Scientist: The target is the ATP-cone domain of the transcriptional repressor NrdR from Fusobacterium nucleatum subsp. nucleatum.

Target sequence: IYVVKKDNRRVKYDREKLLRGLTFATAKRNVSREELDKIITDIERSLQNSLISEISSKDLGEKVLEKLRELDQVAYVRFASVYKEFDDIKS

Starting minibinder: SNNEWMADMVDHDVEYPRIVAAWKQASPKLRRELYDELVKLSAYDERKIAEFEALIAANGEDPGSERGQAVANYKRRYRFIMRLLPKFEELQ

Colleague: Every structure and change in binding we discuss is predicted, not measured.

Scientist: Binder Y74, in helix 4, has no stable contact with the target. How would you categorise Y74->V?

Colleague: Affinity-neutral, by prediction. Valine makes no lasting contact either, which probably explains the indifference. The starting design remains the parent, the design each variant is built on and compared with.

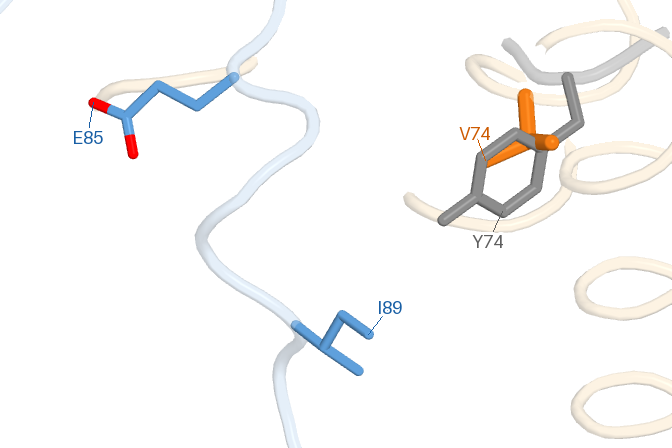
Y74->V near target E85 and I89, with the old side chain gray, the new one orange and target residues blue. The close-ups each come from a single predicted structure, whose polar contacts are dashed; the text counts only contacts that most of the models share.

Scientist: Binder R18, in helix 2, rests against target Y76, near the similarly charged target R69. What happens to affinity with R18->D?

Colleague: Predicted affinity falls sharply, and no reliable binding arrangement emerges. An acid might seem a better neighbour for target R69, so the parent's contacts don't explain this.

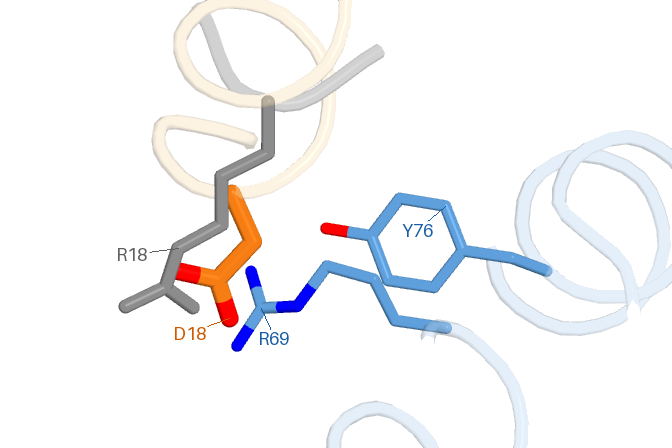
R18->D with target R69 and Y76.

Scientist: Binder M9, in helix 1, nestles among target S57, L60, G61, V64 and F79. Is the binder improved by M9->S?

Colleague: It appears not; modelled binding worsens. Serine reaches only target S57. This largely nonpolar pocket probably needs a long hydrophobic side chain to fill it.

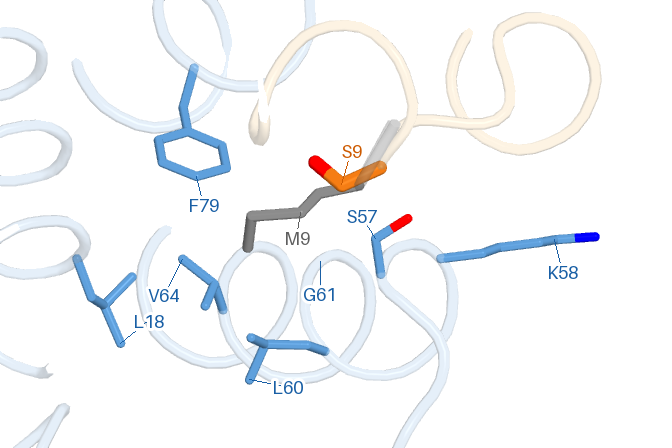
M9->S with target S57, L60, G61, V64 and F79.

Scientist: Binder M6, in helix 1, touches target K17, L18 and F79. Binder E15, in helix 2, lies against target L65 and Y76, hydrogen-bonding to the latter. With M6->E + E15->A, would the complex be more or less stable?

Colleague: Less stable, as computed. The new glutamate forms a salt bridge with target K84, while the alanine only grazes target A80. Lost hydrophobic packing and the missing hydrogen bond could both matter, but their effects can't be separated here.

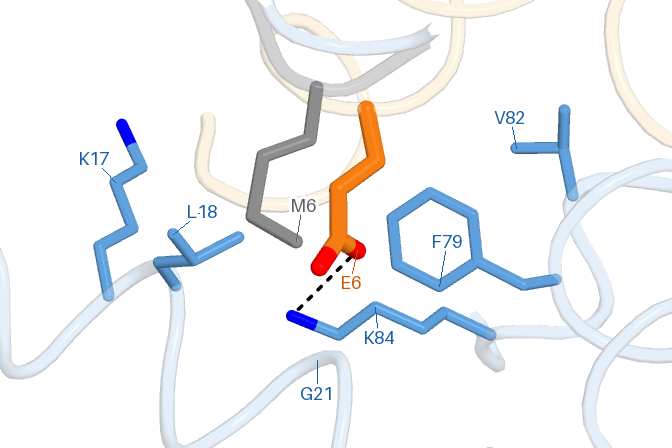
M6->E with target K17, L18, F79 and K84.

Scientist: Binder E37, in helix 3, forms a salt bridge with target R78. Does E37->R make this a weaker binder?

Colleague: Yes, it is predicted to be far weaker, with no dependable placement on the target. The likely trouble is a bulky positive side chain facing another arginine.

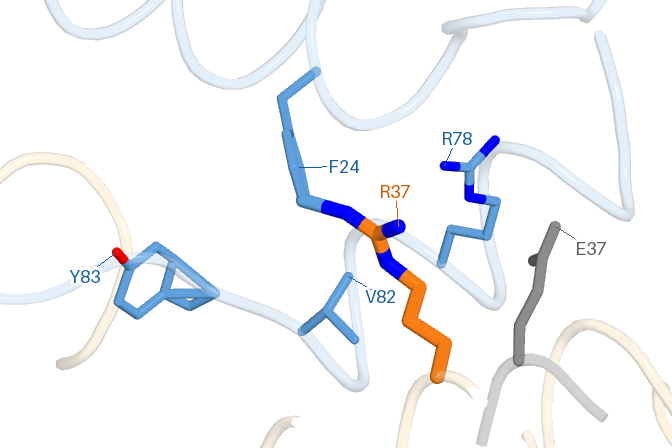
E37->R with target F24, R78, V82 and Y83.

Scientist: Binder V10, in the loop after helix 1, touches target A80. How would V10->F fare against the parent?

Colleague: Likely worse. The ring keeps that contact and adds target L65 and F79, while binder A22 loses touch with target Q73. The extra bulk may disturb how helix 2 sits, so more local contact needn't mean a better fit.

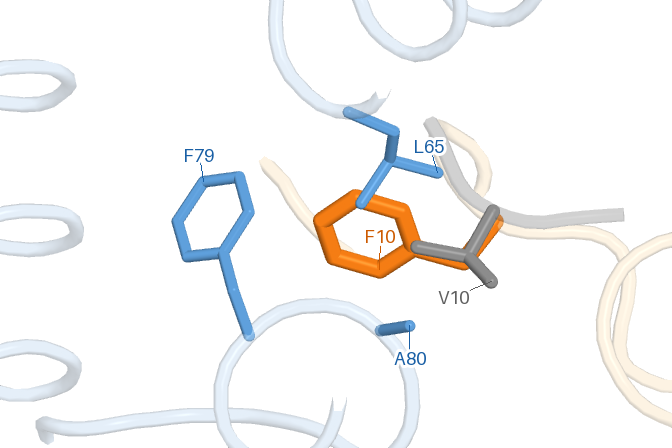
V10->F with target L65, F79 and A80.

Scientist: Binder A7, in helix 1, just brushes target K84. Which category does A7->Y fall into?

Colleague: Affinity-neutral in the prediction. Tyrosine lies against target V82 and F86, and binder L34 and F52 pick up target V74 and I89, respectively. There seems to be room for a ring, though the contacts don't explain why it brings no benefit.

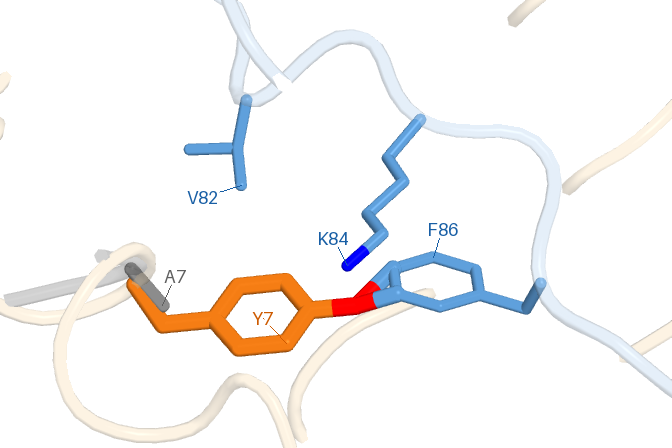
A7->Y with target V82, K84 and F86.

Scientist: Back to binder E15, which touches target L65 and hydrogen-bonds to target Y76. What does E15->L do to affinity?

Colleague: Computed affinity falls. Leucine touches target L65 and A80, but its side chain cannot hydrogen-bond, and binder R18 also leaves target Y76. I infer that this tyrosine wants a polar partner, which fits the earlier alanine variant too.

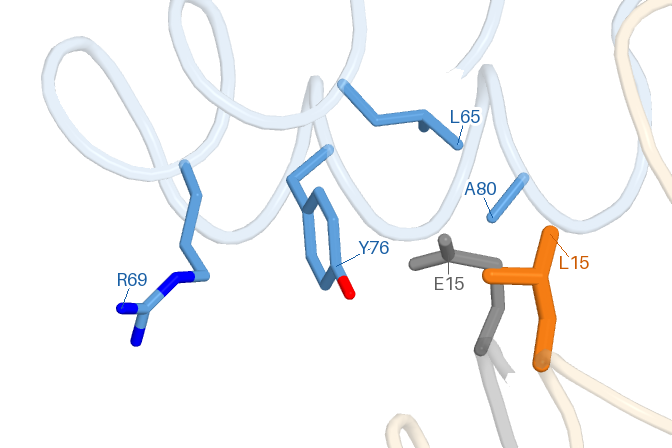
E15->L with target L65, R69, Y76 and A80.

Scientist: Binder E37 pairs with target R78, while binder Y74 has no regular partner. Is E37->A + Y74->F an improvement?

Colleague: It appears not; predicted binding is about the same. Alanine skims target V74, and phenylalanine stays unengaged. The binder shifts, giving up some helix 2 packing, while its V10 reaches target F79 and its H12 hydrogen-bonds to the backbone of target A80. Those gains may compensate, and losing the salt bridge seems easier to tolerate than reversing the charge.

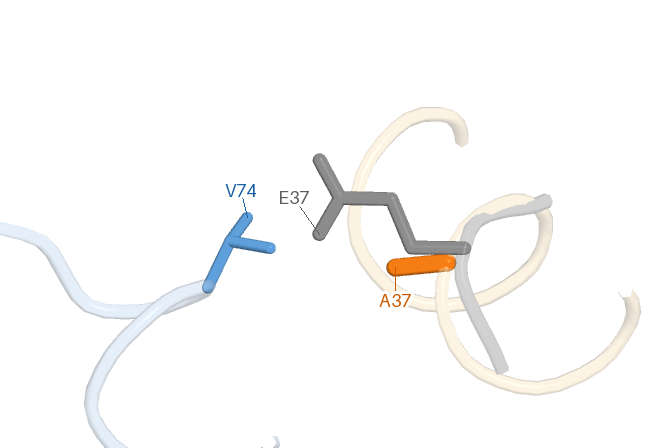
E37->A near target V74, with the parent laid onto the new pose.

Scientist: Binder R18 leans on target Y76. Binder R77, in helix 4, touches target V82 and hydrogen-bonds to its backbone. Would R18->Y + R77->K make the complex more or less stable?

Colleague: Much less stable, by prediction. No convincing bound structure emerges, so there are no new contacts to interpret. Lysine preserves the charge at 77 while tyrosine removes it at 18, but either mutation could be responsible.

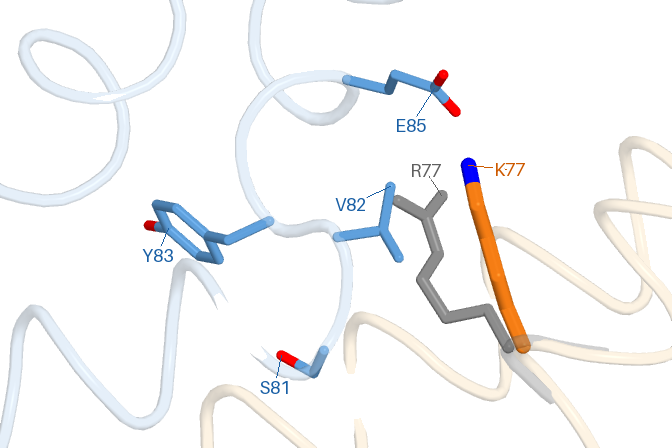
R77->K near target S81, V82, Y83 and E85, with the variant laid onto the parent's pose.

Scientist: Take those same arginines, beside target Y76 and V82. Does R18->M + R77->N weaken binding?

Colleague: Yes, expected binding is far weaker, and again the placement is uncertain. Each variant lacking binder R18 has fared very badly, which suggests that it matters, although only the aspartate variant isolates that position.

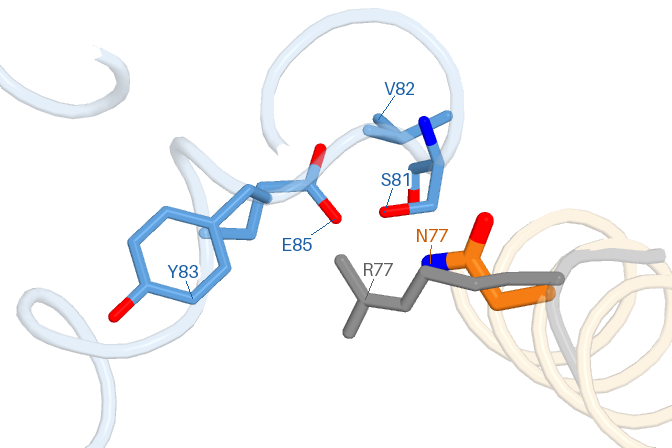
R77->N near target S81, V82, Y83 and E85, with the variant laid onto the parent's pose.

Scientist: In helix 3, binder L30 touches target V74, and binder E37 has its bridge to target R78. How would L30->P + E37->K compare with the parent?

Colleague: Likely worse. Proline still touches target V74, while lysine lies against target F24 and R78, bringing positive charges together. Repulsion would fit the E37->R result, but proline can also strain a helix, so neither takes sole blame.

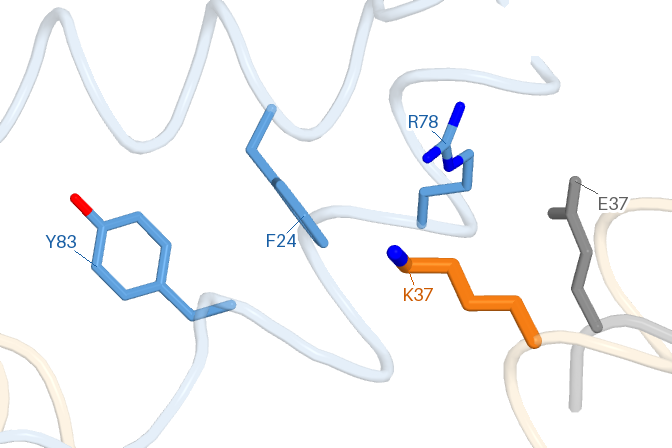
E37->K with target F24, R78 and Y83.

Scientist: Binder A22, in helix 2, contacts target Q73. How would you classify A22->L?

Colleague: Strongly affinity-enhancing, as modelled, and it becomes the parent. Leucine spans target Q73 and Y76, probably filling space that alanine leaves empty. Other contacts rearrange: binder V10 gains target F79, binder H12 hydrogen-bonds to the backbone of target A80, and binder L30 moves from target V74 to Q73. Binder R18 and I19 lose their packing against target Y76 and A80, respectively.

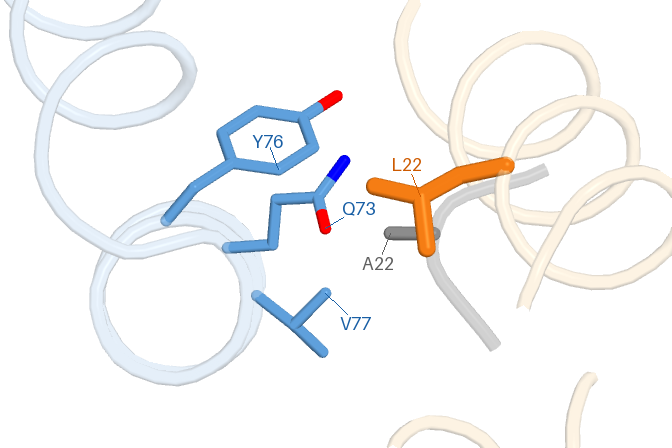
A22->L with target Q73, Y76 and V77.

Scientist: In this parent, binder E15 touches target L65 and A80 and hydrogen-bonds to target Y76, with the negative target E62 close by. Binder R77 rests on target S81 and V82. What happens to affinity with E15->Q + R77->F?

Colleague: Predicted affinity rises, and both mutations join A22->L in the parent. Glutamine keeps the target L65 contact and hydrogen-bonds to both target E62 and Y76, plausibly relieving repulsion while staying polar. Phenylalanine spreads across target A80, S81, V82 and Y83, a patch that may suit an aromatic ring. Binder Y44 and Y74 also gain target V82 and Y83, respectively. Neither mutation can be credited alone.

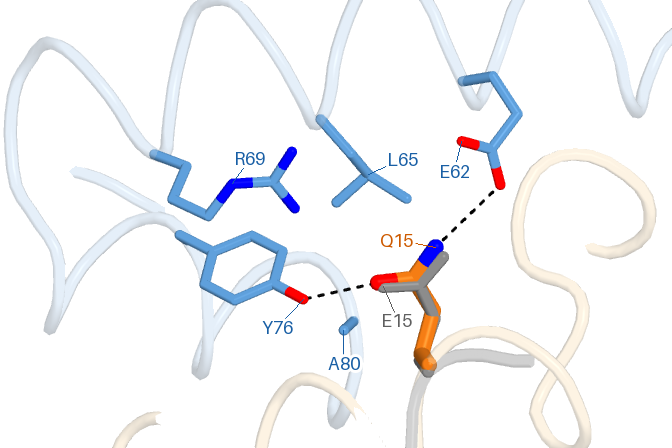
E15->Q with target E62, L65, R69, Y76 and A80.

Scientist: Binder L34, in helix 3, now sits against target V74 and V77. Does L34->I improve the binder?

Colleague: Apparently not; computed binding hardly changes, so the parent stays. Isoleucine keeps target V77 and loses target V74. A similarly sized hydrophobic side chain seems to serve about as well.

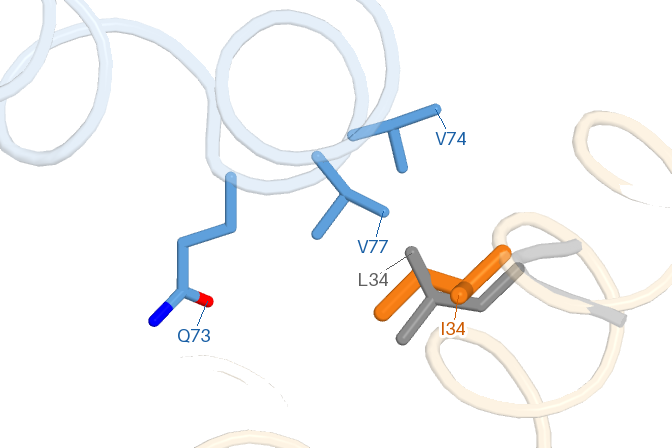
L34->I with target Q73, V74 and V77.

Scientist: Binder E33, also in helix 3, forms a salt bridge with target R29 and touches target V74. Would the complex be more or less stable with E33->D?

Colleague: About equally stable in the prediction, so glutamate is kept. The shorter aspartate loses the bridge and scarcely reaches target V74. That bridge probably contributes little, as is common when water competes for the charges.

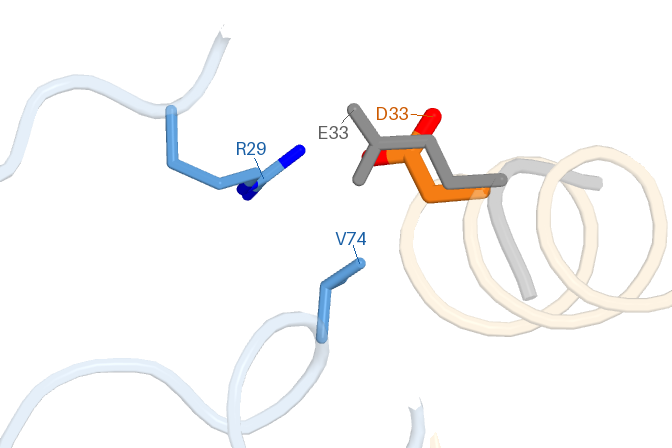
E33->D with target R29 and V74.

Scientist: Which design comes out best overall?

Colleague: The one carrying E15->Q + A22->L + R77->F. It is predicted to bind far better than the start, with a confidently modelled interface.

Its sequence: SNNEWMADMVDHDVQYPRIVALWKQASPKLRRELYDELVKLSAYDERKIAEFEALIAANGEDPGSERGQAVANYKRFYRFIMRLLPKFEELQ

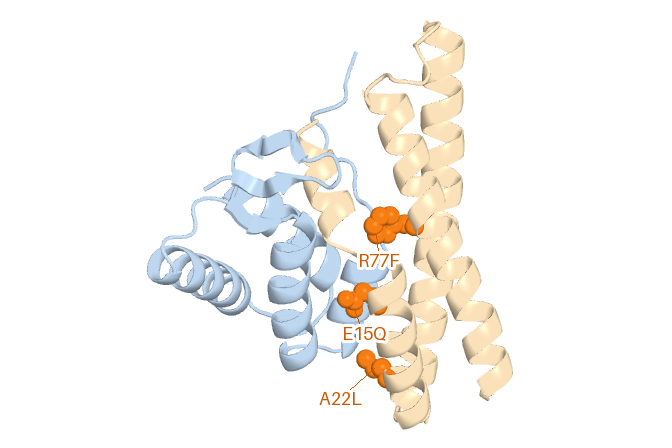
The whole final complex, with the target pale blue, the binder pale orange and side chains that differ from the start as orange spheres.

Scientist: So what does this target want from a binder?

Colleague: The predictions favor hydrophobic side chains sized to their sites: leucine at binder position 22 against target Q73 and Y76, methionine at 9 in the pocket around target L60, V64 and F79, and valine over phenylalanine at 10. Methionine at 6 and phenylalanine at 77 also look suitable, though the evidence comes from paired mutations.

They favor a hydrogen-bonding side chain at binder position 15, where glutamine serves both target E62 and Y76. They also favor keeping binder R18, which forms a salt bridge with target E62 in the final complex.

They argue against a positive charge at binder position 37 facing target R78, a small polar residue at 9 and a purely nonpolar one at 15. Binder positions 7, 33, 34 and 74 tolerate the substitutions tried, with no predicted gain.